User: The target is a CDGSH iron-sulfur domain-containing protein from Sphingobacteriaceae: MATTKLTINNNGSVKIDGDFEIVDAQGNVYGLQGRTVVSICRCGLSANKPFCDGAHKGHFEHNAVAFDLPPKKV

The starting antibody Fv is: VH: QVQLQESGGGLVQPRGSLKLSCAASGFTFSDYEMNWVRQAPGKGLEWVARIDPSRVSYATYYADSVRDRFTISRDDSQSMLYLQMNNLKTEDTGIYYCVRPDYFEETYYWGQGTTLTVSS VL: DIQLTQSPSSLAVSAGEKVTMNCKSSQNLQDTKDGDDDLAWYRQKPGQSPKLLIYWISKRASGVPDRFTGSGSGTDFTLTISSVQAEDLAVYYCKQDDVKWTFGGGTKLEIK

Predicted complex (target, then binder):
Amino acid sequence: MATTKLTINNNGSVKIDGDFEIVDAQGNVYGLQGRTVVSICRCGLSANKPFCDGAHKGHFEHNAVAFDLPPKKV
Amino acid sequence: QVQLQESGGGLVQPRGSLKLSCAASGFTFSDYEMNWVRQAPGKGLEWVARIDPSRVSYATYYADSVRDRFTISRDDSQSMLYLQMNNLKTEDTGIYYCVRPDYFEETYYWGQGTTLTVSS
Amino acid sequence: DIQLTQSPSSLAVSAGEKVTMNCKSSQNLQDTKDGDDDLAWYRQKPGQSPKLLIYWISKRASGVPDRFTGSGSGTDFTLTISSVQAEDLAVYYCKQDDVKWTFGGGTKLEIK
């Protein structure tokens, strides 16, 4: 059972819901200020990267349908 | 604090024109999508128009009921939002609100509204 | 475009009673193409601008009391007020915010 759920929204963000940390490439933690749900930009247009600010609306297209990754190589 | 102040409402005859303004303060205006929402007397809310920030080329969107008659625009240097309304109809009567969504904070900032009356 | 239909159009209850109001969308909101396209509920008290109560179907906005509960999925959504208070006199709107915003027609709540 996953304790944190990531939802890939059509034409939009990754919504992260649960108990998690977000870090930059140097390992520094983004301050979430008690938030348990955040949205991560997938469109590249947010003025608040990496967080979604709604800029994707009307400017980003992806029909997100879940699928299985290929089997891992042994 | 975020503040939005609409102005420019008044009494206009049918087929007339009027320009509404919204003065914004307390945030970096150029970063935000801006909207107009209206409410006819005794009726519900109706979204009117949206204008995006410059980073998405000031894209504009309109409700079908106002397309080709209304033009949304903005002046980022003065932190002003505008709605130019042409060929006004009695159905356009109502209170017009300037609205700034904040999709990160999941909140919406509303002005107090300005009243347009279209009457013969 | 998405249409939102609210019911009932109005209702009157006594203080302390439970109220349920409904919003039905013309399309399954989980299947829309405009991402982050969640249902919200607004309250508009007489003479005031609308105020956000619920976003993402069931999350309460800051400062909103626990008596307000949002629920639903797909096309059918509900706002419940578990114990109505006098200050809850208002019109309640559901809203979806894709590229274009859509509001429901509203449900007027009166306190007897």
């Amino acid at each position: 059972m996953a304790t944190t759920k990531l939802t890939i929204n059509n034409n939009g963000s990754v919504k992260i819901d649960g108990d998690f940390e977000i870090v930059d490439a140097q390992g520094n933690v983004y301050g979430l200020q008690g938030r348990t749900v955040v949205s991560i930009c997938r469109c590249g247009l947010s003025a608040n990267k990496p967080f979604c600010d709604g800029a994707h609306k009307g400017h980003f297209e992806h029909n997100a349908v879940a699928f299985d990754l290929p089997p891992k190589k042994v | 604090q975020v503040q939005l102040q609409e102005s420019g409402g008044g009494l206009v005859q049918p087929r007339g024109s009027l320009k509404l303004s919204c003065a914004a303060s307390g945030f970096t205006f150029s970063d935000y999508e801006m909207n107009w929402v209206r409410q006819a007397p005794g009726k519900g809310l109706e979204w009117v128009a949206r204008i995006d920030p410059s980073r998405v080329s000031y894209a504009t969107y309109y409700a079908d009921s106002v397309r080709d008659r209304f033009t949304i625009s903005r002046d980022d240097s003065q932190s002003m939002l505008y709605l130019q309304m042409n060929n006004l109809k009695t159905e356009d009567t109502g209170i017009y609100y300037c609205v700034r969504p904040d999709y990160f904070e999941e909140t919406y900032y509303w002005g107090q509204g300005t009243t347009l009356t279209v009457s013969s | 475009d998405i249409q939102l239909t609210q019911s009932p159009s109005s209702l009157a209850v006594s203080a302390g009673e439970k109220v349920t109001m409904n919003c039905k969308s013309s399309q399954n909101l989980q299947d829309t193409k405009d991402g982050d396209d969640d249902l919200a509920w607004y309250r508009q008290k007489p003479g005031q601008s609308p105020k956000l109560l619920i976003y993402w179907i069931s999350k309460r906005a800051s400062g909103v009391p626990d008596r307000f509960t949002g629920s639903g999925s797909g096309t059918d959504f509900t706002l419940t007020i578990s114990s109505v208070q006098a200050e809850d006199l208002a019109v309640y709107y559901c809203k979806q915010d894709d590229v274009k915003w859509t509001f429901g027609g509203g449900t007027k709540l009166e306190i007897k």

Where do they meet?

Reply: The heavy chain mainly faces target loop residues from Leu45 to His59, while the light chain reaches Asn10, Asn11, Lys15, Val37 and Lys57. All structures and binding outcomes here are predicted, not measured. Numbering is sequential along each chain, and residues not marked heavy or light are the target's.

User: What about heavy tyrosine 103 to phenylalanine and glutamate 105 to glycine, with light glycine 35 to glutamate and aspartate 36 to serine?

Reply: Heavy Tyr103 lies against Asp53, Gly54 and Lys57, and heavy Glu105 pairs with Arg35. Light Gly35 hydrogen-bonds to Asn10, and light Asp36 grazes the target. Predicted binding is essentially unchanged, so the start remains the parent sequence. Heavy Glu106 takes over Arg35 and light Glu35 bonds to Asn9 and Ser13, possibly offsetting the losses.

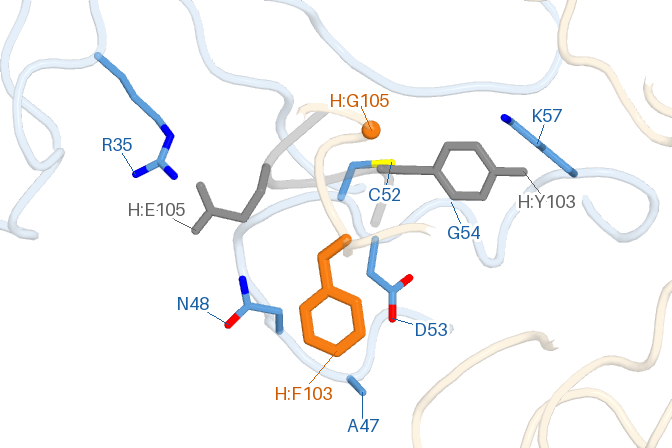
Heavy tyrosine 103 to phenylalanine and glutamate 105 to glycine near Arg35 and Asp53, with old side chains gray, new ones orange and target residues blue. Throughout, dashed lines are the polar contacts of just the one model drawn; the text counts only contacts that most of the models share.

User: And heavy arginine 55 to phenylalanine and tyrosine 103 to histidine, with light aspartate 34 to glutamate?

Reply: Heavy Arg55 bonds to Leu45's backbone and salt-bridges Asp53, which heavy Tyr103 also touches; light Asp34 makes little contact. The variant ranks worse, with no reliable placement. Losing the salt bridge may contribute.

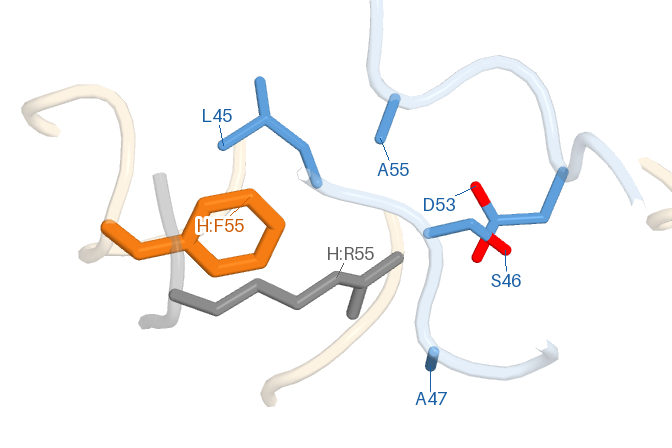
Heavy arginine 55 to phenylalanine, near Leu45 and Asp53.

User: Heavy valine 56 to leucine and glutamate 105 to leucine, with light lysine 59 to arginine?

Reply: Heavy Val56, in CDR-H2, touches Leu45 and His59, heavy Glu105 holds Arg35, and light Lys59 skims Asp17 and Val37. This ranks better and becomes the parent sequence. Heavy Leu56 adds Ala55, while light Arg59 salt-bridges Asp17, bonds to Thr36 and rests on Val37. The Arg35 bridge goes, and heavy Phe104 shifts onto Asn48 and Asp53. Longer side chains plausibly fill the interface better.

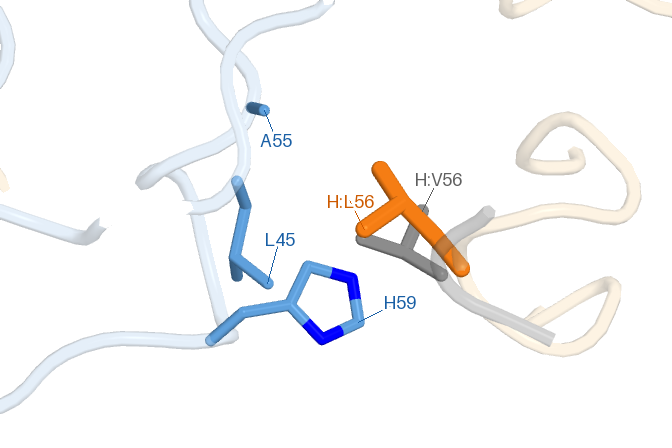
Heavy valine 56 to leucine, beside Leu45, Ala55 and His59.

User: Heavy aspartate 52 to asparagine, arginine 55 to serine and tyrosine 103 to histidine?

Reply: Heavy Asp52 hydrogen-bonds to His59, and the other two meet Asp53. Predicted binding is greatly reduced. The pose is uncertain, but disturbing three contacts with one loop is a likely cause.

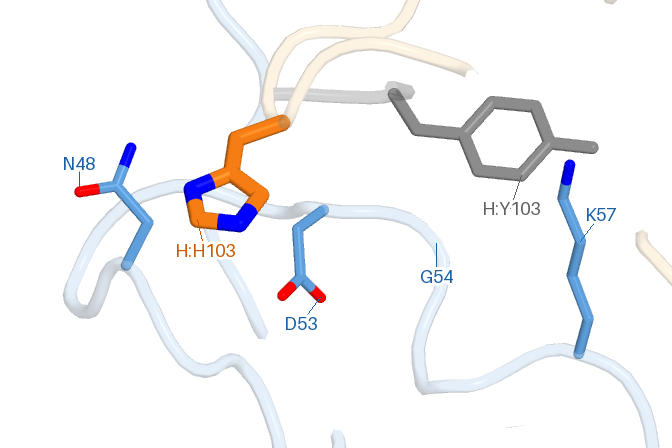
Heavy tyrosine 103 to histidine, near Asp53 and Lys57.

User: Heavy leucine 56 to valine, with light glycine 35 to serine and arginine 59 to lysine?

Reply: Heavy Leu56 covers Leu45, Ala55 and His59, light Gly35 brushes Asn10, and light Arg59 pairs with Asp17. The variant comes out behind in the prediction. Contacts with Ala55, Asp17 and Thr36 disappear, suggesting that at least one reverted residue matters.

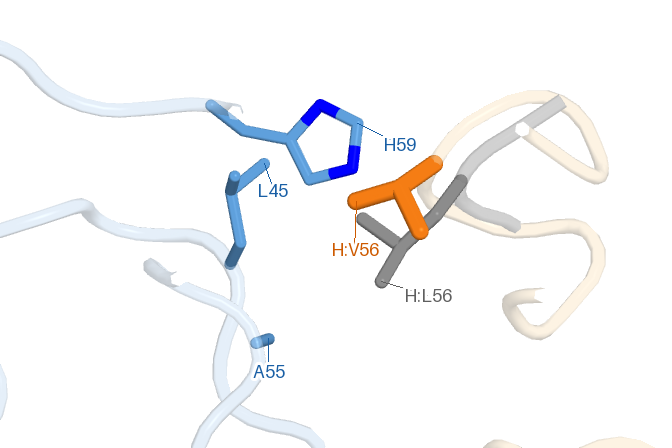
Heavy leucine 56 to valine, beside Leu45, Ala55 and His59.

User: Heavy glutamate 33 to glutamine, with light glycine 35 to tyrosine?

Reply: The first has no stable contact, and the second only brushes Asn10. The pair is predicted to be beneficial and is carried forward. Neither gains contacts, though light Thr32's backbone now bonds to Asn10, so the effect may be indirect.

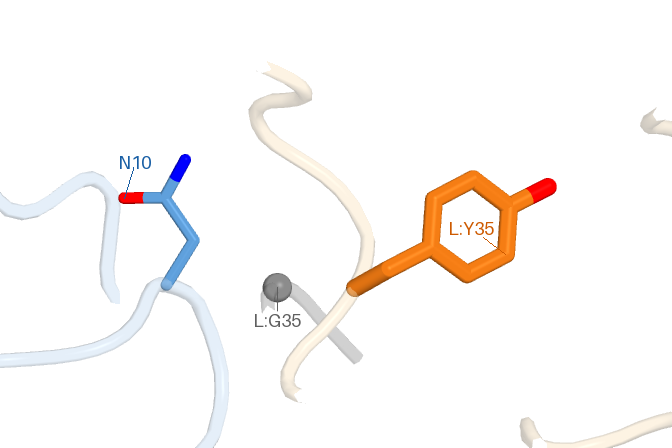
Light glycine 35 to tyrosine, near Asn10.

User: Heavy aspartate 52 to leucine, with light valine 99 to glutamine?

Reply: Heavy Asp52 bonds to His59, and light Val99 sits against Lys57 and Gly58. This ranks far worse. Leucine touches His59 but cannot hydrogen-bond to it, glutamine hardly reaches Gly58, and heavy Arg50 loses Lys57's backbone. Both polar pairing and packing probably suffer.

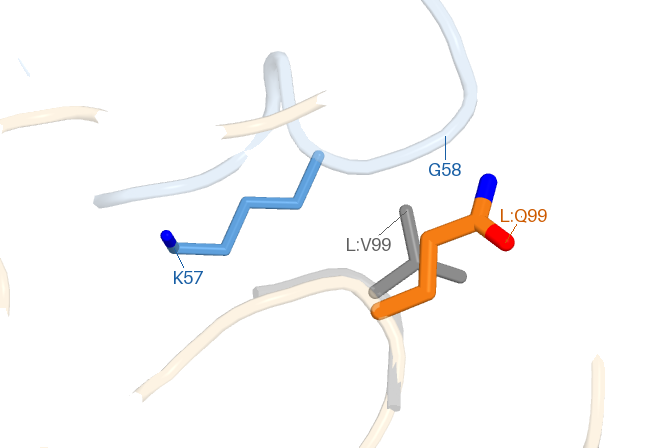
Light valine 99 to glutamine, beside Lys57 and Gly58.

User: Heavy leucine 56 to tyrosine, with light threonine 32 to isoleucine, lysine 33 to leucine and arginine 59 to lysine?

Reply: Heavy Leu56 occupies the Leu45 patch, the light Thr32 and Lys33 backbones bond to Asn10 and Asn11, and light Arg59 holds Asp17. These swaps are predicted to weaken binding sharply. No dependable pose emerges, so crowding by tyrosine is only a guess.

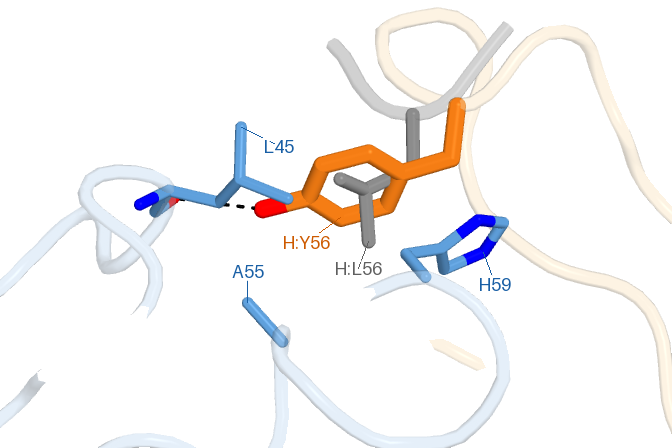
Heavy leucine 56 to tyrosine, near Leu45 and His59.

User: Heavy serine 54 to lysine, with light glutamine 30 to phenylalanine?

Reply: Neither engages the target. The swaps are predicted to be neutral and are not kept. The replacements make no lasting contact either, which probably explains it.

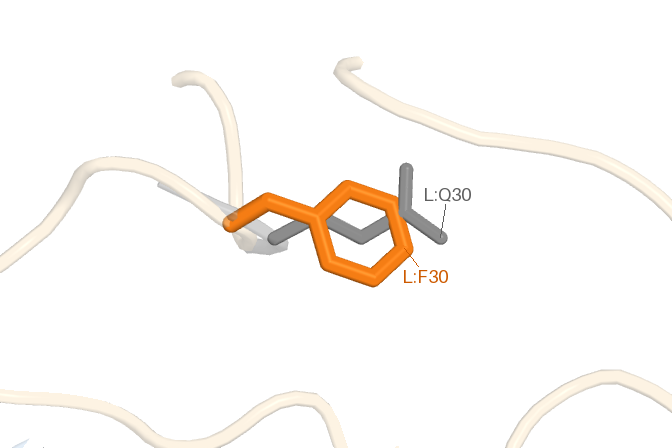
Light glutamine 30 to phenylalanine, with no target residue nearby.

User: Heavy leucine 56 to histidine and tyrosine 103 to threonine, with light lysine 33 to threonine and aspartate 38 to tyrosine?

Reply: Both heavy residues press against the Leu45 to His59 stretch, light Lys33 bonds to Asn11, and light Asp38 has no steady partner. The variant comes out far behind in the prediction, without a trustworthy pose. Lost heavy-chain packing could be responsible.

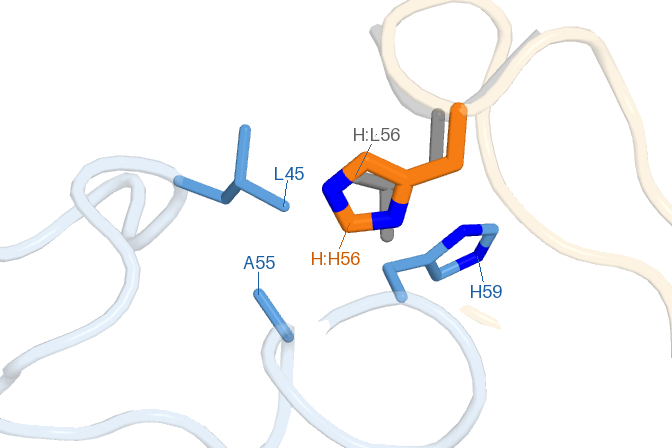
Heavy leucine 56 to histidine, near Leu45 and His59.

User: Heavy arginine 50 to glutamine and leucine 56 to valine, with light threonine 32 to histidine?

Reply: Heavy Arg50 bonds to Lys57's backbone, heavy Leu56 covers the Leu45 patch, and light Thr32 bonds to Asn10. Predicted binding is much reduced. Both bonds vanish and valine reaches only His59, so the heavy replacements may be too short.

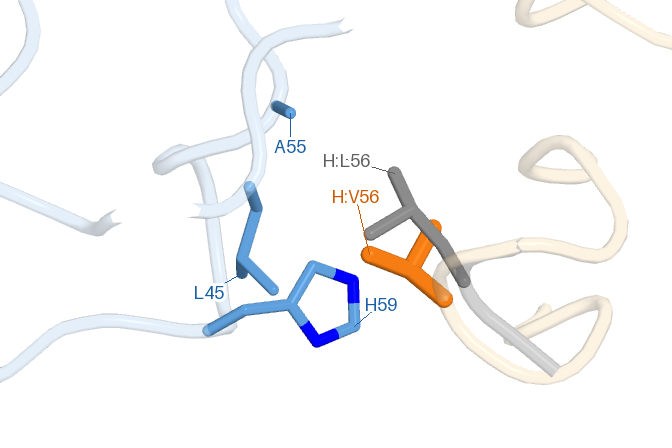
Heavy leucine 56 to valine, with Leu45, Ala55 and His59.

User: Heavy glutamate 106 to glutamine and tyrosine 108 to phenylalanine, with light aspartate 38 to glycine and isoleucine 57 to threonine?

Reply: None touches the target consistently. Predicted binding is improved, making this the parent sequence. The new residues also stay clear, but light Asp34 gains His56 and a salt bridge to Lys57, while some other hydrogen bonds go. Perhaps glycine lets CDR-L1 resettle, though no swap is tested alone.

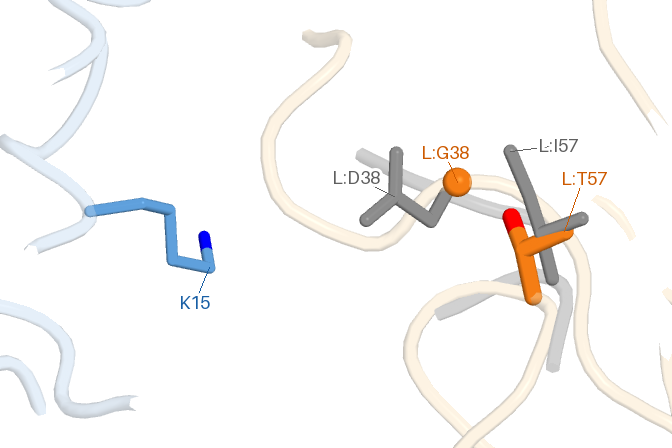
Light aspartate 38 to glycine and isoleucine 57 to threonine, near Lys15.

User: Heavy tyrosine 103 to glutamate, with light lysine 33 to asparagine, tyrosine 35 to serine and arginine 59 to lysine?

Reply: Heavy Tyr103 spans Asp53, Gly54 and Lys57. Light Lys33 bonds to Asn11, light Tyr35 grazes Asn9, and light Arg59 now just rests on Val37. This ranks worse. Glutamate salt-bridges Lys57 and the Asn11 bond survives, but packing on Asp53 and Val37 fades, which may outweigh the new charge pair.

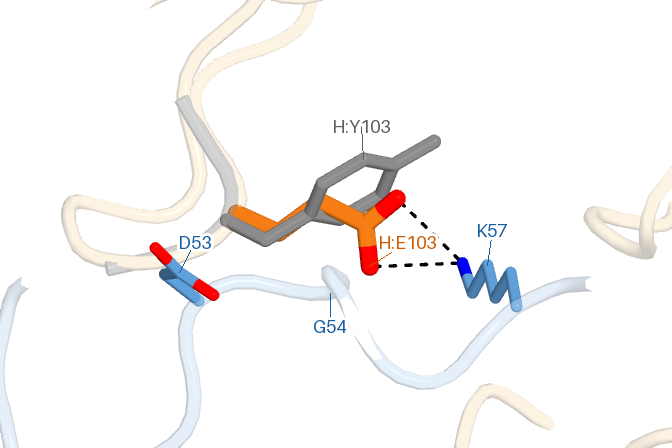
Heavy tyrosine 103 to glutamate, beside Asp53, Gly54 and Lys57.

User: Light tryptophan 56 to glutamine and valine 99 to glutamate?

Reply: Light Trp56, in CDR-L2, lies across strand residues Lys15, Val37 and Ser39; light Val99 now only skims Lys57 and Gly58. The pair is predicted to be deleterious. Glutamine scarcely reaches Ser39, suggesting these strands need a broad ring.

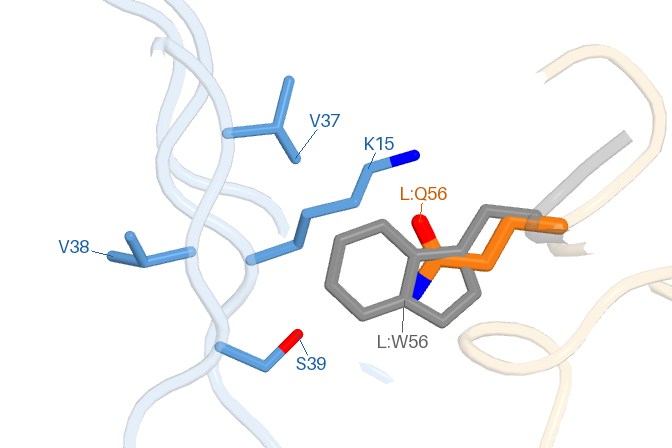
Light tryptophan 56 to glutamine, near Lys15, Val37 and Ser39.

User: Heavy arginine 50 to tyrosine and leucine 56 to glutamine?

Reply: These hold Lys57's backbone and the Leu45 patch, respectively. The variant ranks far worse. Tyrosine loses the backbone bond, and glutamine bonds to Ala55 and His59 but leaves Leu45. The new hydrogen bonds apparently cannot compensate.

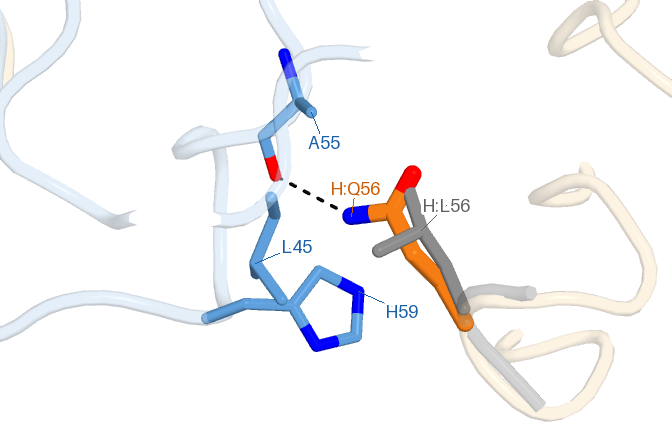
Heavy leucine 56 to glutamine, beside Leu45, Ala55 and His59.

User: Heavy leucine 105 to glutamate, with light arginine 59 to threonine?

Reply: Heavy Leu105 brushes Arg35, and light Arg59 touches Val37. The swaps are predicted to weaken binding. The Arg35 salt bridge returns, but heavy Phe104 leaves Asn48 and Asp53, and threonine misses Val37. Again, packing seems worth more than an added charge pair.

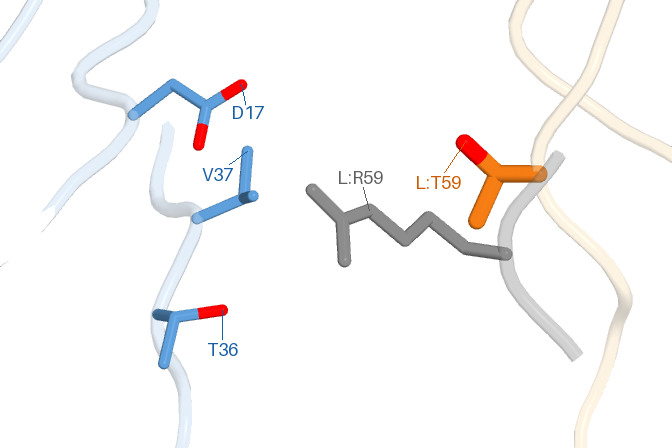
Light arginine 59 to threonine, near Asp17 and Val37.

User: Light aspartate 34 to tyrosine and aspartate 36 to histidine?

Reply: Light Asp34 engages His56 and Lys57, while light Asp36 bonds to Asn9, Ser13 and Lys15. This comes out behind in the prediction. Both rings find packing, and tyrosine bonds to the Gly58 and Phe60 backbones, but both lysine salt bridges are lost. Small acids probably suit this polar, positive surface better.

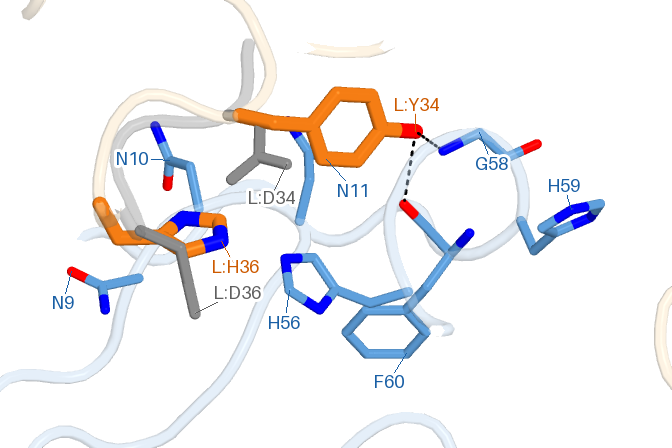
Light aspartate 34 to tyrosine and aspartate 36 to histidine, near Asn9, His56 and Gly58.

User: Which design is best overall?

Reply: The last parent sequence, which ranks far better than the start and has a confidently predicted interface: VH: QVQLQESGGGLVQPRGSLKLSCAASGFTFSDYQMNWVRQAPGKGLEWVARIDPSRLSYATYYADSVRDRFTISRDDSQSMLYLQMNNLKTEDTGIYYCVRPDYFLQTFYWGQGTTLTVSS VL: DIQLTQSPSSLAVSAGEKVTMNCKSSQNLQDTKDYDDGLAWYRQKPGQSPKLLIYWTSRRASGVPDRFTGSGSGTDFTLTISSVQAEDLAVYYCKQDDVKWTFGGGTKLEIK

It carries heavy Gln33, Leu56, Leu105, Gln106 and Phe108, and light Tyr35, Gly38, Thr57 and Arg59.

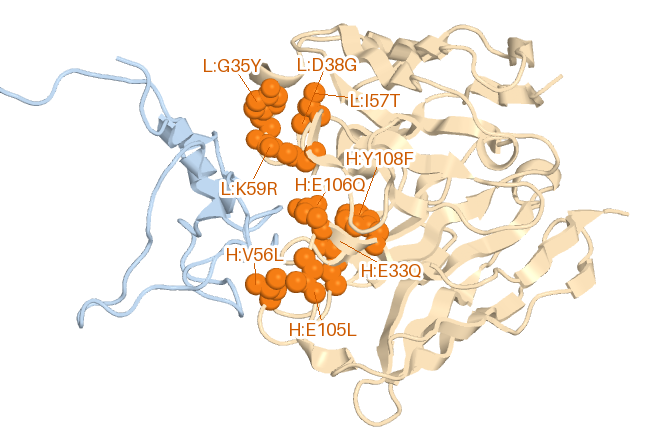
The final complex, target pale blue and binder pale orange, with changed side chains as orange spheres.

User: What does this target want from a binder?

Reply: Along the Leu45 to His59 stretch, the predictions favor polar anchors at heavy Arg50, Asp52 and Arg55, a medium aliphatic side chain at heavy 56, and aromatic rings at heavy 103 and 104. On the light chain, they favor aspartates at 34 and 36 facing the target's lysines, tryptophan at 56 over the strands, and arginine at 59 reaching Val37.

They disfavor removing those anchors or trading packing for extra polar contacts. Because swaps come in groups, each position's preference remains an inference.